# Reshaping a nanobody against a Gemella FeS cluster biogenesis protein

The target is an FeS cluster biogenesis domain-containing protein from Gemella. The surface the nanobody covers has a hydrophobic centre formed by several strands and a helix, bordered by acidic residues and a cysteine-rich tail. None of these nanobodies has been made or assayed, so all structures and binding effects are predictions.

Target sequence: MANTDNQLILITDVAVGKFQEMLFDADKRDSYLKISIALEGTQMHYAIDIKDELEDGDKVLNFGDLKVLVNEEDELLLKGLEIDYVQDEYGSEFTLHNPNMIEIYDDEDGGCCGNGCCCG

Starting nanobody: QVQLVESGGGLVQAGGSLRLSCAASGRISSIDHMGWFRQAPGKEREFVAAINLSGGRTYYADSVKGRFTISRDNAKNTVYLQMNSLKPEDTAVYYCAAFYAFRTSNPREYRLPYWGQGTQVTVSS

Computed backbone of the complex, before any changes:
């Protein structure tokens, strides 16, 4: 069956399964996975949180039994986001890619947290 | 839920070595990375090292590259941080973390960490 071309975000079946495992391990399997945009200075990054309740403007997207929240204020920036779970010779992890959003950055020295870390 | 138990901290002279351990238990099937963060008094918590549990890829902060080595024992669900050539500036509470890494265009990020209780490392001159 052809899927709708207007899906806000794409989450692969593998990634859906991994998110469900994550929620189960956190004892939150009935909770929502909220995806949002956060700004740190001039850089945008994705934020993923577990939420128990909807907030004003939240839209529910269903991926099987996985329930995902996207707030209407983030909708345009999140449109086209693709989430996968990949495995290569270095291991397994989630990937996030949005072909419709231009992630313009200089290749500057001193990235934020270095290899595999976050700012925080 | 995931539980993390650190051990191996203590007092050591500058130039010495310590090995930290962190054992994970509970519902651990979904976690993909484990690692170490540290927090010195009056400073923010900072990344030290991490390892991808399935593939073994390792990551280090610039301040510890060449001196610290992270490793894993999957049979025991345990990661280790071998800390060599210790300096007084390595003095901190070291926290084990288990987390999900997210590869993005730039920068690389992780989310939803579980934290241990922390173990004190003190390096005297």
């Amino acid at each position: 069956m052809a899927n709708t071309d207007n899906q806000l975000i794409l989450i692969t079946d593998v990634a859906v399964g991994k998110f469900q495992e994550m929620l189960f391990d956190a004892d939150k399997r009935d909770s929502y996975l909220k995806i949002s945009i956060a700004l740190e200075g001039t850089q945008m990054h994705y934020a993923i949180d577990i939420k128990d309740e909807l907030e004003d403007g939240d839209k529910v997207l269903n991926f099987g039994d996985l329930k995902v929240l996207v707030n209407e204020e983030d909708e345009l920036l999140l449109k086209g986001l693709e989430i996968d779970y990949v495995q290569d010779e270095y291991g397994s992890e989630f990937t996030l890619h949005n072909p419709n959003m231009i992630e313009i950055y200089d290749d500057e020295d001193g990235g934020c947290c270095g290899n595999g870390c976050c700012c925080g | 839920q995931v539980q993390l138990v650190e051990s191996g901290g203590g007092l050591v002279q500058a130039g010495g070595s310590l090995r930290l351990s962190c054992a994970a238990s509970g519902r651990i099937s979904s976690i993909d990375h484990m690692g170490w963060f540290r927090q010195a008094p009056g400073k923010e918590r900072e990344f030290v090292a991490a390892i991808n549990l399935s593939g073994g890829r390792t990551y280090y902060a610039d301040s510890v590259k060449g001196r610290f080595t992270i490793s894993r024992d999957n049979a025991k669900n345990t990661v280790y941080l071998q800390m060599n050539s210790l300096k007084p500036e390595d003095t901190a509470v070291y926290y084990c973390a288990a987390f999900y890494a997210f590869r993005t265009s730039n920068p690389r990020e992780y989310r939803l960490p579980y934290w241990g209780q922390g173990t004190q490392v003190t390096v005297s001159s």

Residues are numbered sequentially along each chain, not by an antibody scheme.

At the start, the binder's CDR1 loop meets the target helix around Asp25, and CDR2 lies beside target Tyr90, Gly91 and Ser92. CDR3 pairs its backbone with target Phe94 and Leu96 and sets its own Phe102 into the hydrophobic centre. Each step is compared with the working design, the best so far.

## Step 1: G55L

With G55L in CDR2, the nanobody is predicted to bind more weakly. Binder Gly55 only grazes the target loop from Glu89 to Gly91, and the leucine variant has no reliable modelled pose. The position may need glycine's small size or backbone freedom, and the change is dropped.

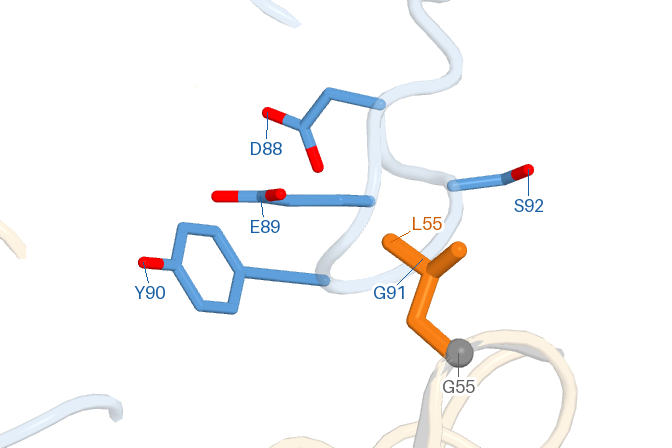
G55L laid onto the earlier pose near target Glu89, Tyr90 and Gly91, with the old side chain gray, the new one orange and target residues blue. Each close-up shows one of several predicted models, with close polar atoms joined by dashes; the discussion ignores those that don't recur across predictions.

## Step 2: S30L

S30L, in CDR1, is predicted to bind more weakly. Binder Ser30 rests against target Glu21 and hydrogen-bonds to target Asp25 through both backbone and side chain. Leucine has no hydroxyl to offer this acidic patch, a plausible cost, though the variant cannot be placed with confidence. Serine stays.

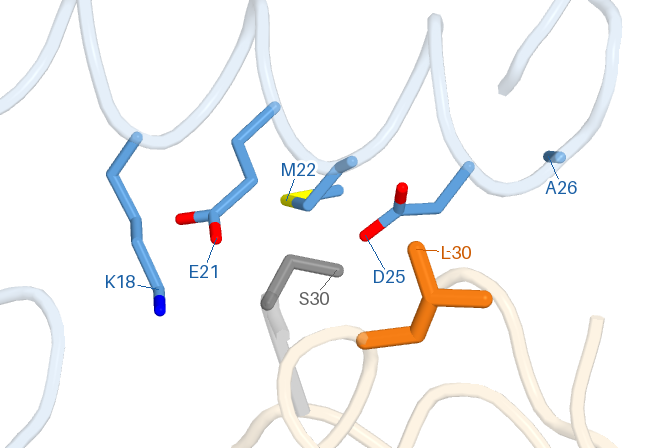
S30L beside target Lys18, Glu21 and Asp25.

## Step 3: S30I+Y59H+R108T

The combination S30I+Y59H+R108T is expected to bind more weakly, and its placement is uncertain. Isoleucine removes the binder's Ser30 hydroxyl, while binder Tyr59 in CDR2 and Arg108 in CDR3 have only glancing contacts to lose, including target Glu93. No single change can be blamed, and none is kept.

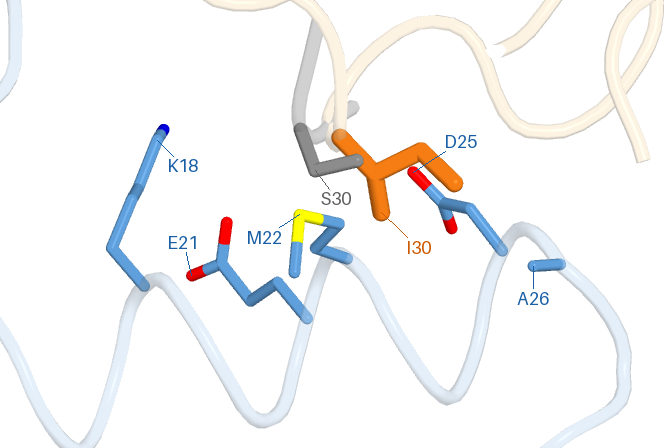
S30I laid onto the earlier pose near target Glu21 and Asp25.

## Step 4: I28W+S105R+R111V

Predicted binding is about the same with I28W+S105R+R111V. In CDR3, binder Val111 trades arginine's hydrogen bond to the target Tyr46 backbone for packing against target Met22, Ile48 and Ile50. Binder positions 28 and 105 make little contact before or after. The pose shifts and CDR1 loses polar links to target Phe24, Asp25 and Asp27, so gains and losses may cancel. The starting nanobody remains the working design.

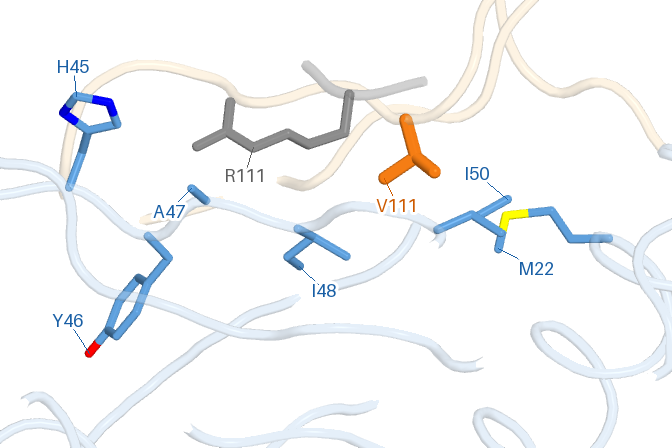
R111V with target Met22, Tyr46, Ile48 and Ile50.

## Step 5: G55W

The G55W variant is predicted to bind more weakly and is set aside. Like leucine at this position, tryptophan yields no dependable pose. Both results suggest that bulk is unwelcome where CDR2 approaches target Tyr90.

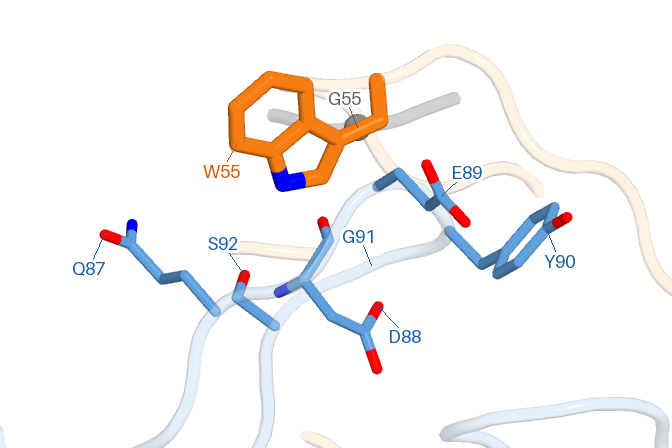
G55W beside the target segment from Gln87 to Ser92.

## Step 6: E109F

E109F, in CDR3, is predicted to bind much more tightly. Binder Glu109 lies against target His45 and hydrogen-bonds to it. In a shifted pose, Phe109 instead packs against target Tyr46 and Leu96. An aromatic ring probably suits this hydrophobic surface better than a carboxylate, which is costly to remove from water. E109F enters the working design.

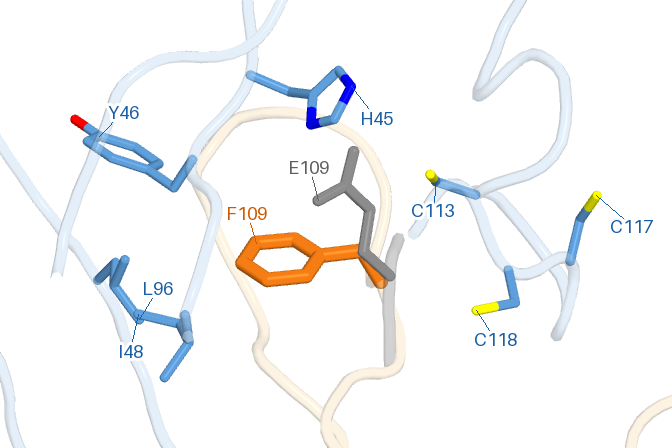
E109F with target His45, Tyr46, Ile48 and Leu96.

## Step 7: N52S+A101S+N106D

With N52S+A101S+N106D, the nanobody is predicted to bind far more weakly, and no clear pose emerges. Binder Asn52 in CDR2 hydrogen-bonds to the backbone of target Tyr90 and Ser92, which a shorter serine might not reach. In CDR3, Ala101 pairs its backbone with target Phe94, and Asn106 skims target Tyr105. The effects cannot be separated, and all three changes are discarded.

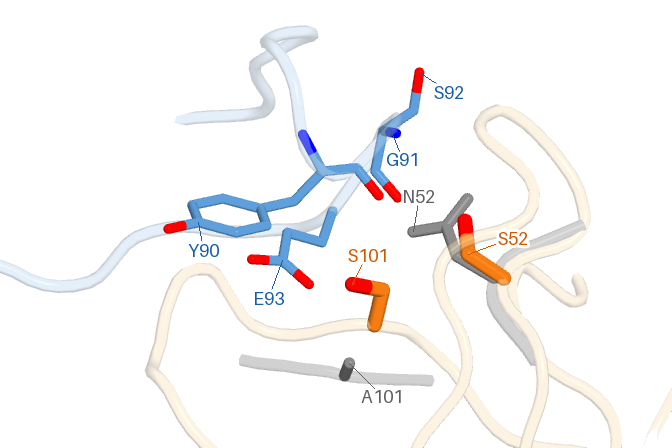
N52S+A101S laid onto the earlier pose, with target Tyr90 through Glu93.

## Step 8: R27D

Reversing a CDR1 charge with R27D gives a design expected to bind much more weakly. Binder Arg27 lies along target Phe24 and Asp25, hydrogen-bonds to the Phe24 backbone and forms a salt bridge with target Asp27. The variant has no trustworthy pose, but a short, negative side chain would probably lose those contacts and repel the nearby acids. Arginine is retained.

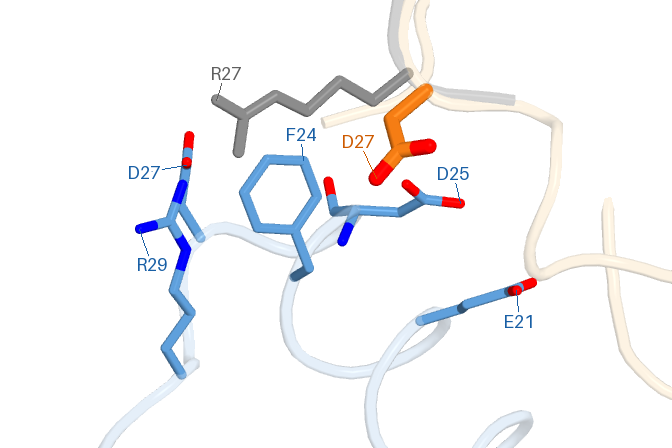
R27D laid onto the earlier pose near target Phe24, Asp25 and Asp27.

## Step 9: P107F

The P107F variant is predicted to bind far more tightly. Binder Pro107 in CDR3 hardly reaches target Asp109, whereas phenylalanine settles against target Met44 and Tyr46. The pose shifts, and binder Arg27 loses its salt bridge. The added nonpolar packing, perhaps helped by freeing the loop from proline's constraint, appears to outweigh that loss. The working design now carries E109F+P107F.

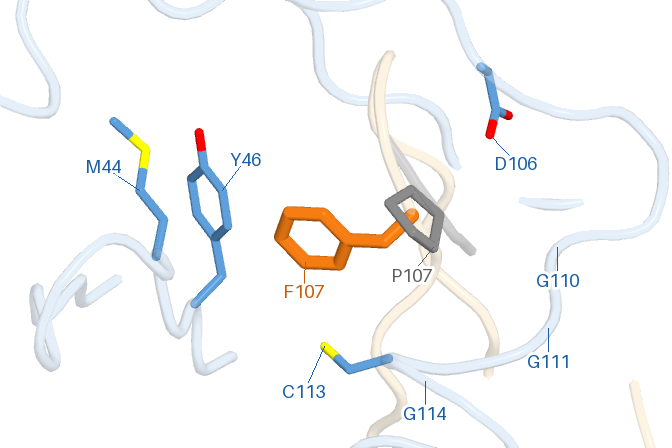
P107F with target Met44, Tyr46 and Cys113.

## Step 10: L112H

L112H, in CDR3, is predicted to bind much more weakly. Binder Leu112 by now only brushes target Cys119, and histidine finds no lasting partner. The cost may be indirect: despite new contacts elsewhere, binder Phe107 comes off target Tyr46 and binder Arg111 comes off target Ile50. The working design is unchanged.

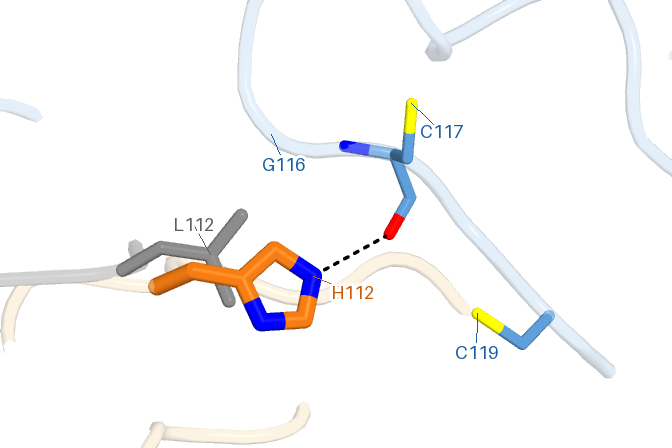
L112H near target Gly116, Cys117 and Cys119.

## Step 11: N52E

With N52E, the design is expected to bind far more weakly. Binder residue 52 still touches target Gly91, but its hydrogen bond moves from the backbone of target Ser92 to that of Gly91. The new carboxylate sits close to target Glu93, where repulsion is likely, and binder Arg103 loses its packing against target Thr95. Asparagine stays.

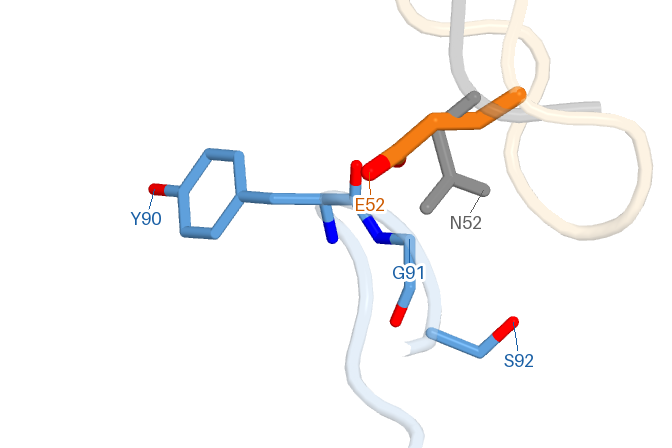
N52E beside target Tyr90, Gly91 and Ser92.

## Step 12: A101L+R111G+L112H

Together, the CDR3 changes A101L+R111G+L112H give a design predicted to bind more tightly. Binder Leu101 keeps the backbone pairing with target Phe94 and adds packing against target Cys118. Binder Gly111 gives up arginine's grip on target Met22, Ile48 and Ile50, while binder His112 now rests on Ile50. Elsewhere, binder Ser30 and Asp32 gain hydrogen bonds to target Lys18 and Tyr85, and framework Phe47 meets target Cys118.

L112H alone is unfavorable in step 10, so context matters. Glycine may let the loop reposition the histidine, though no single change can take the credit. All three are carried forward.

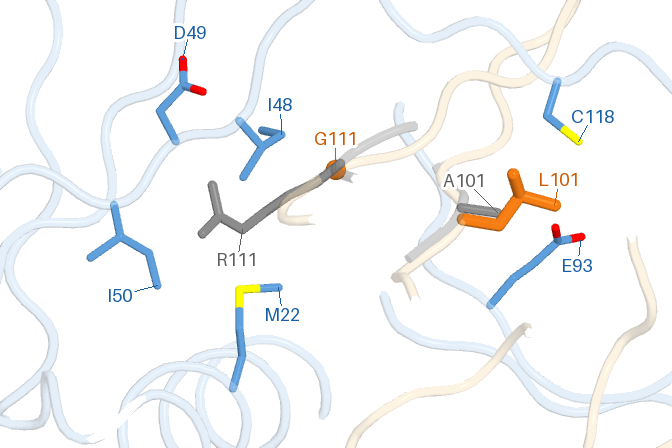
A101L+R111G with target Met22, Ile48, Ile50 and Cys118.

## Step 13: I28H+I31R+H112Y

The I28H+I31R+H112Y variant is predicted to bind much more weakly and cannot be reliably placed. Binder Ile28 and Ile31 scarcely contact target Asp25, but they may support the shape of CDR1. Tyrosine may also fit poorly where binder His112 meets target Ile50. The cause remains unresolved, and the set is dropped.

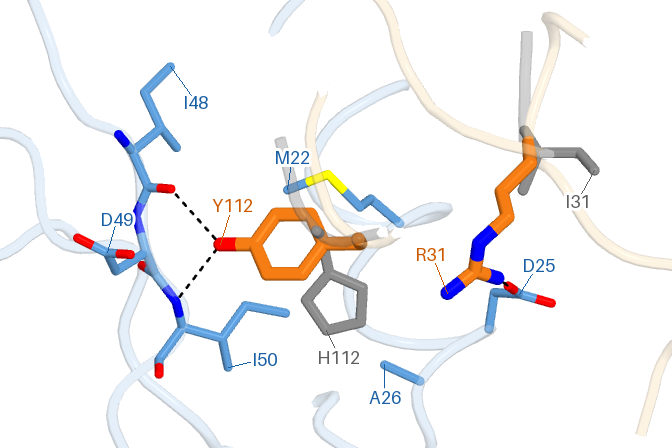
H112Y+I31R with target Met22, Asp25 and Ile50.

## Step 14: S30Y

S30Y is expected to bind far more weakly. The binder's new ring lies against target Glu21, Phe24 and Asp25, but serine's hydrogen bonds to target Lys18 and Asp25 disappear. Binder Ser29 and Ser54 also lose hydrogen bonds. Packing seems a poor substitute for this polar network, in keeping with the earlier changes here, and serine remains.

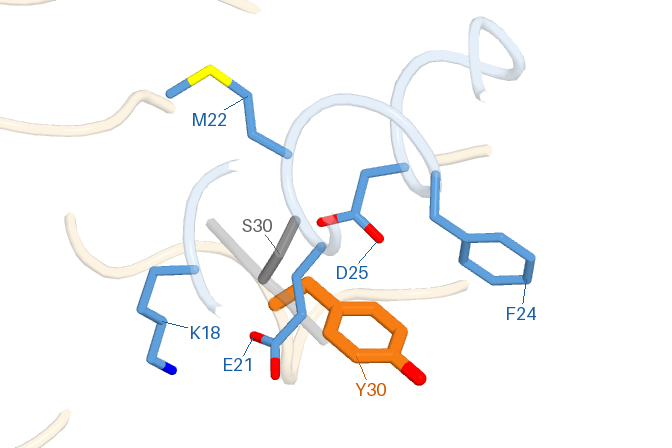
S30Y with target Lys18, Glu21, Phe24 and Asp25.

## Step 15: H112S

After H112S, the nanobody is predicted to bind more weakly. Serine only grazes target Ile50, apparently too small to replace histidine's packing. Binder Phe107 gains contact with target Met44, but hydrogen bonds to target Ser92 and Gly116 are lost. Histidine is kept.

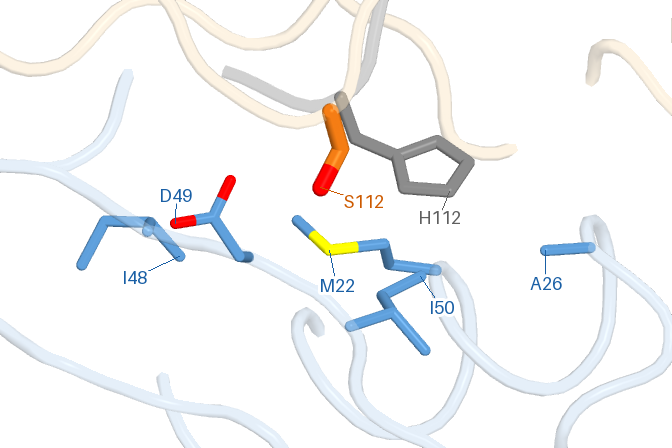
H112S near target Met22, Ile48 and Ile50.

## Step 16: R27L+L101F+R108L

A design bearing R27L+L101F+R108L is predicted to bind much more weakly. Binder Leu27 loses arginine's contacts, including the salt bridge to target Asp27, which is present again in the working design. Binder Leu108 forfeits a salt bridge to target Glu93. Binder Phe101 keeps its backbone pairing but no longer meets target Cys118. Any of these losses could contribute, and none of the changes is adopted.

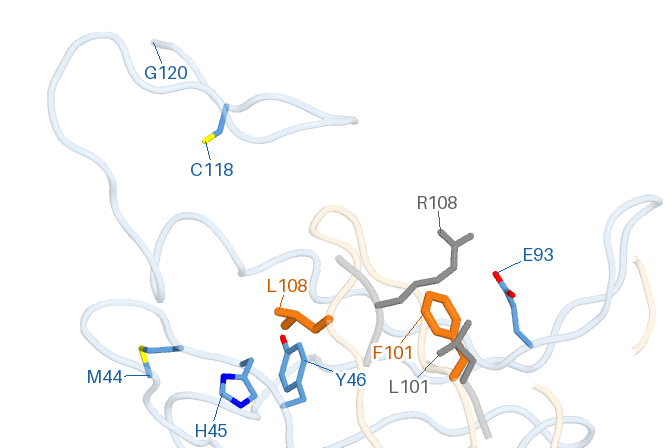
R108L+L101F with target His45, Glu93 and Cys118.

## The resulting design

The best design overall is that of step 12, carrying A101L+P107F+E109F+R111G+L112H, all in CDR3. It is predicted to bind far more tightly than the starting nanobody.

Final sequence: QVQLVESGGGLVQAGGSLRLSCAASGRISSIDHMGWFRQAPGKEREFVAAINLSGGRTYYADSVKGRFTISRDNAKNTVYLQMNSLKPEDTAVYYCAAFYLFRTSNFRFYGHPYWGQGTQVTVSS

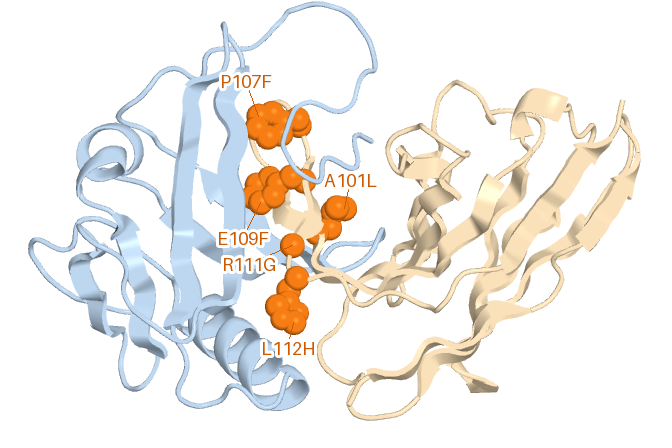
The whole final complex, with the target pale blue, the binder pale orange and side chains that differ from the start as orange spheres.

## What this target wants from a binder

The predictions favor a CDR3 that pairs its backbone with target Phe94 and Leu96 and covers the hydrophobic centre with aromatic rings. Binder Tyr100 and Phe102 supply rings from the start. Phe107 and Phe109, both against target Tyr46, bring the largest predicted gains. Binder Leu101, Gly111 and His112 are favored as a set, with histidine resting on target Ile50.

Around that centre, the predictions favor polar partners: binder Arg27 and Ser30 at the acidic end of the helix, Asn52 at the target Ser92 backbone, and probably Arg103 and Arg108 beside target Glu93. They argue against negative charge at binder positions 27 and 52, bulky side chains at 30 and 55, and shrinking residue 112 to serine.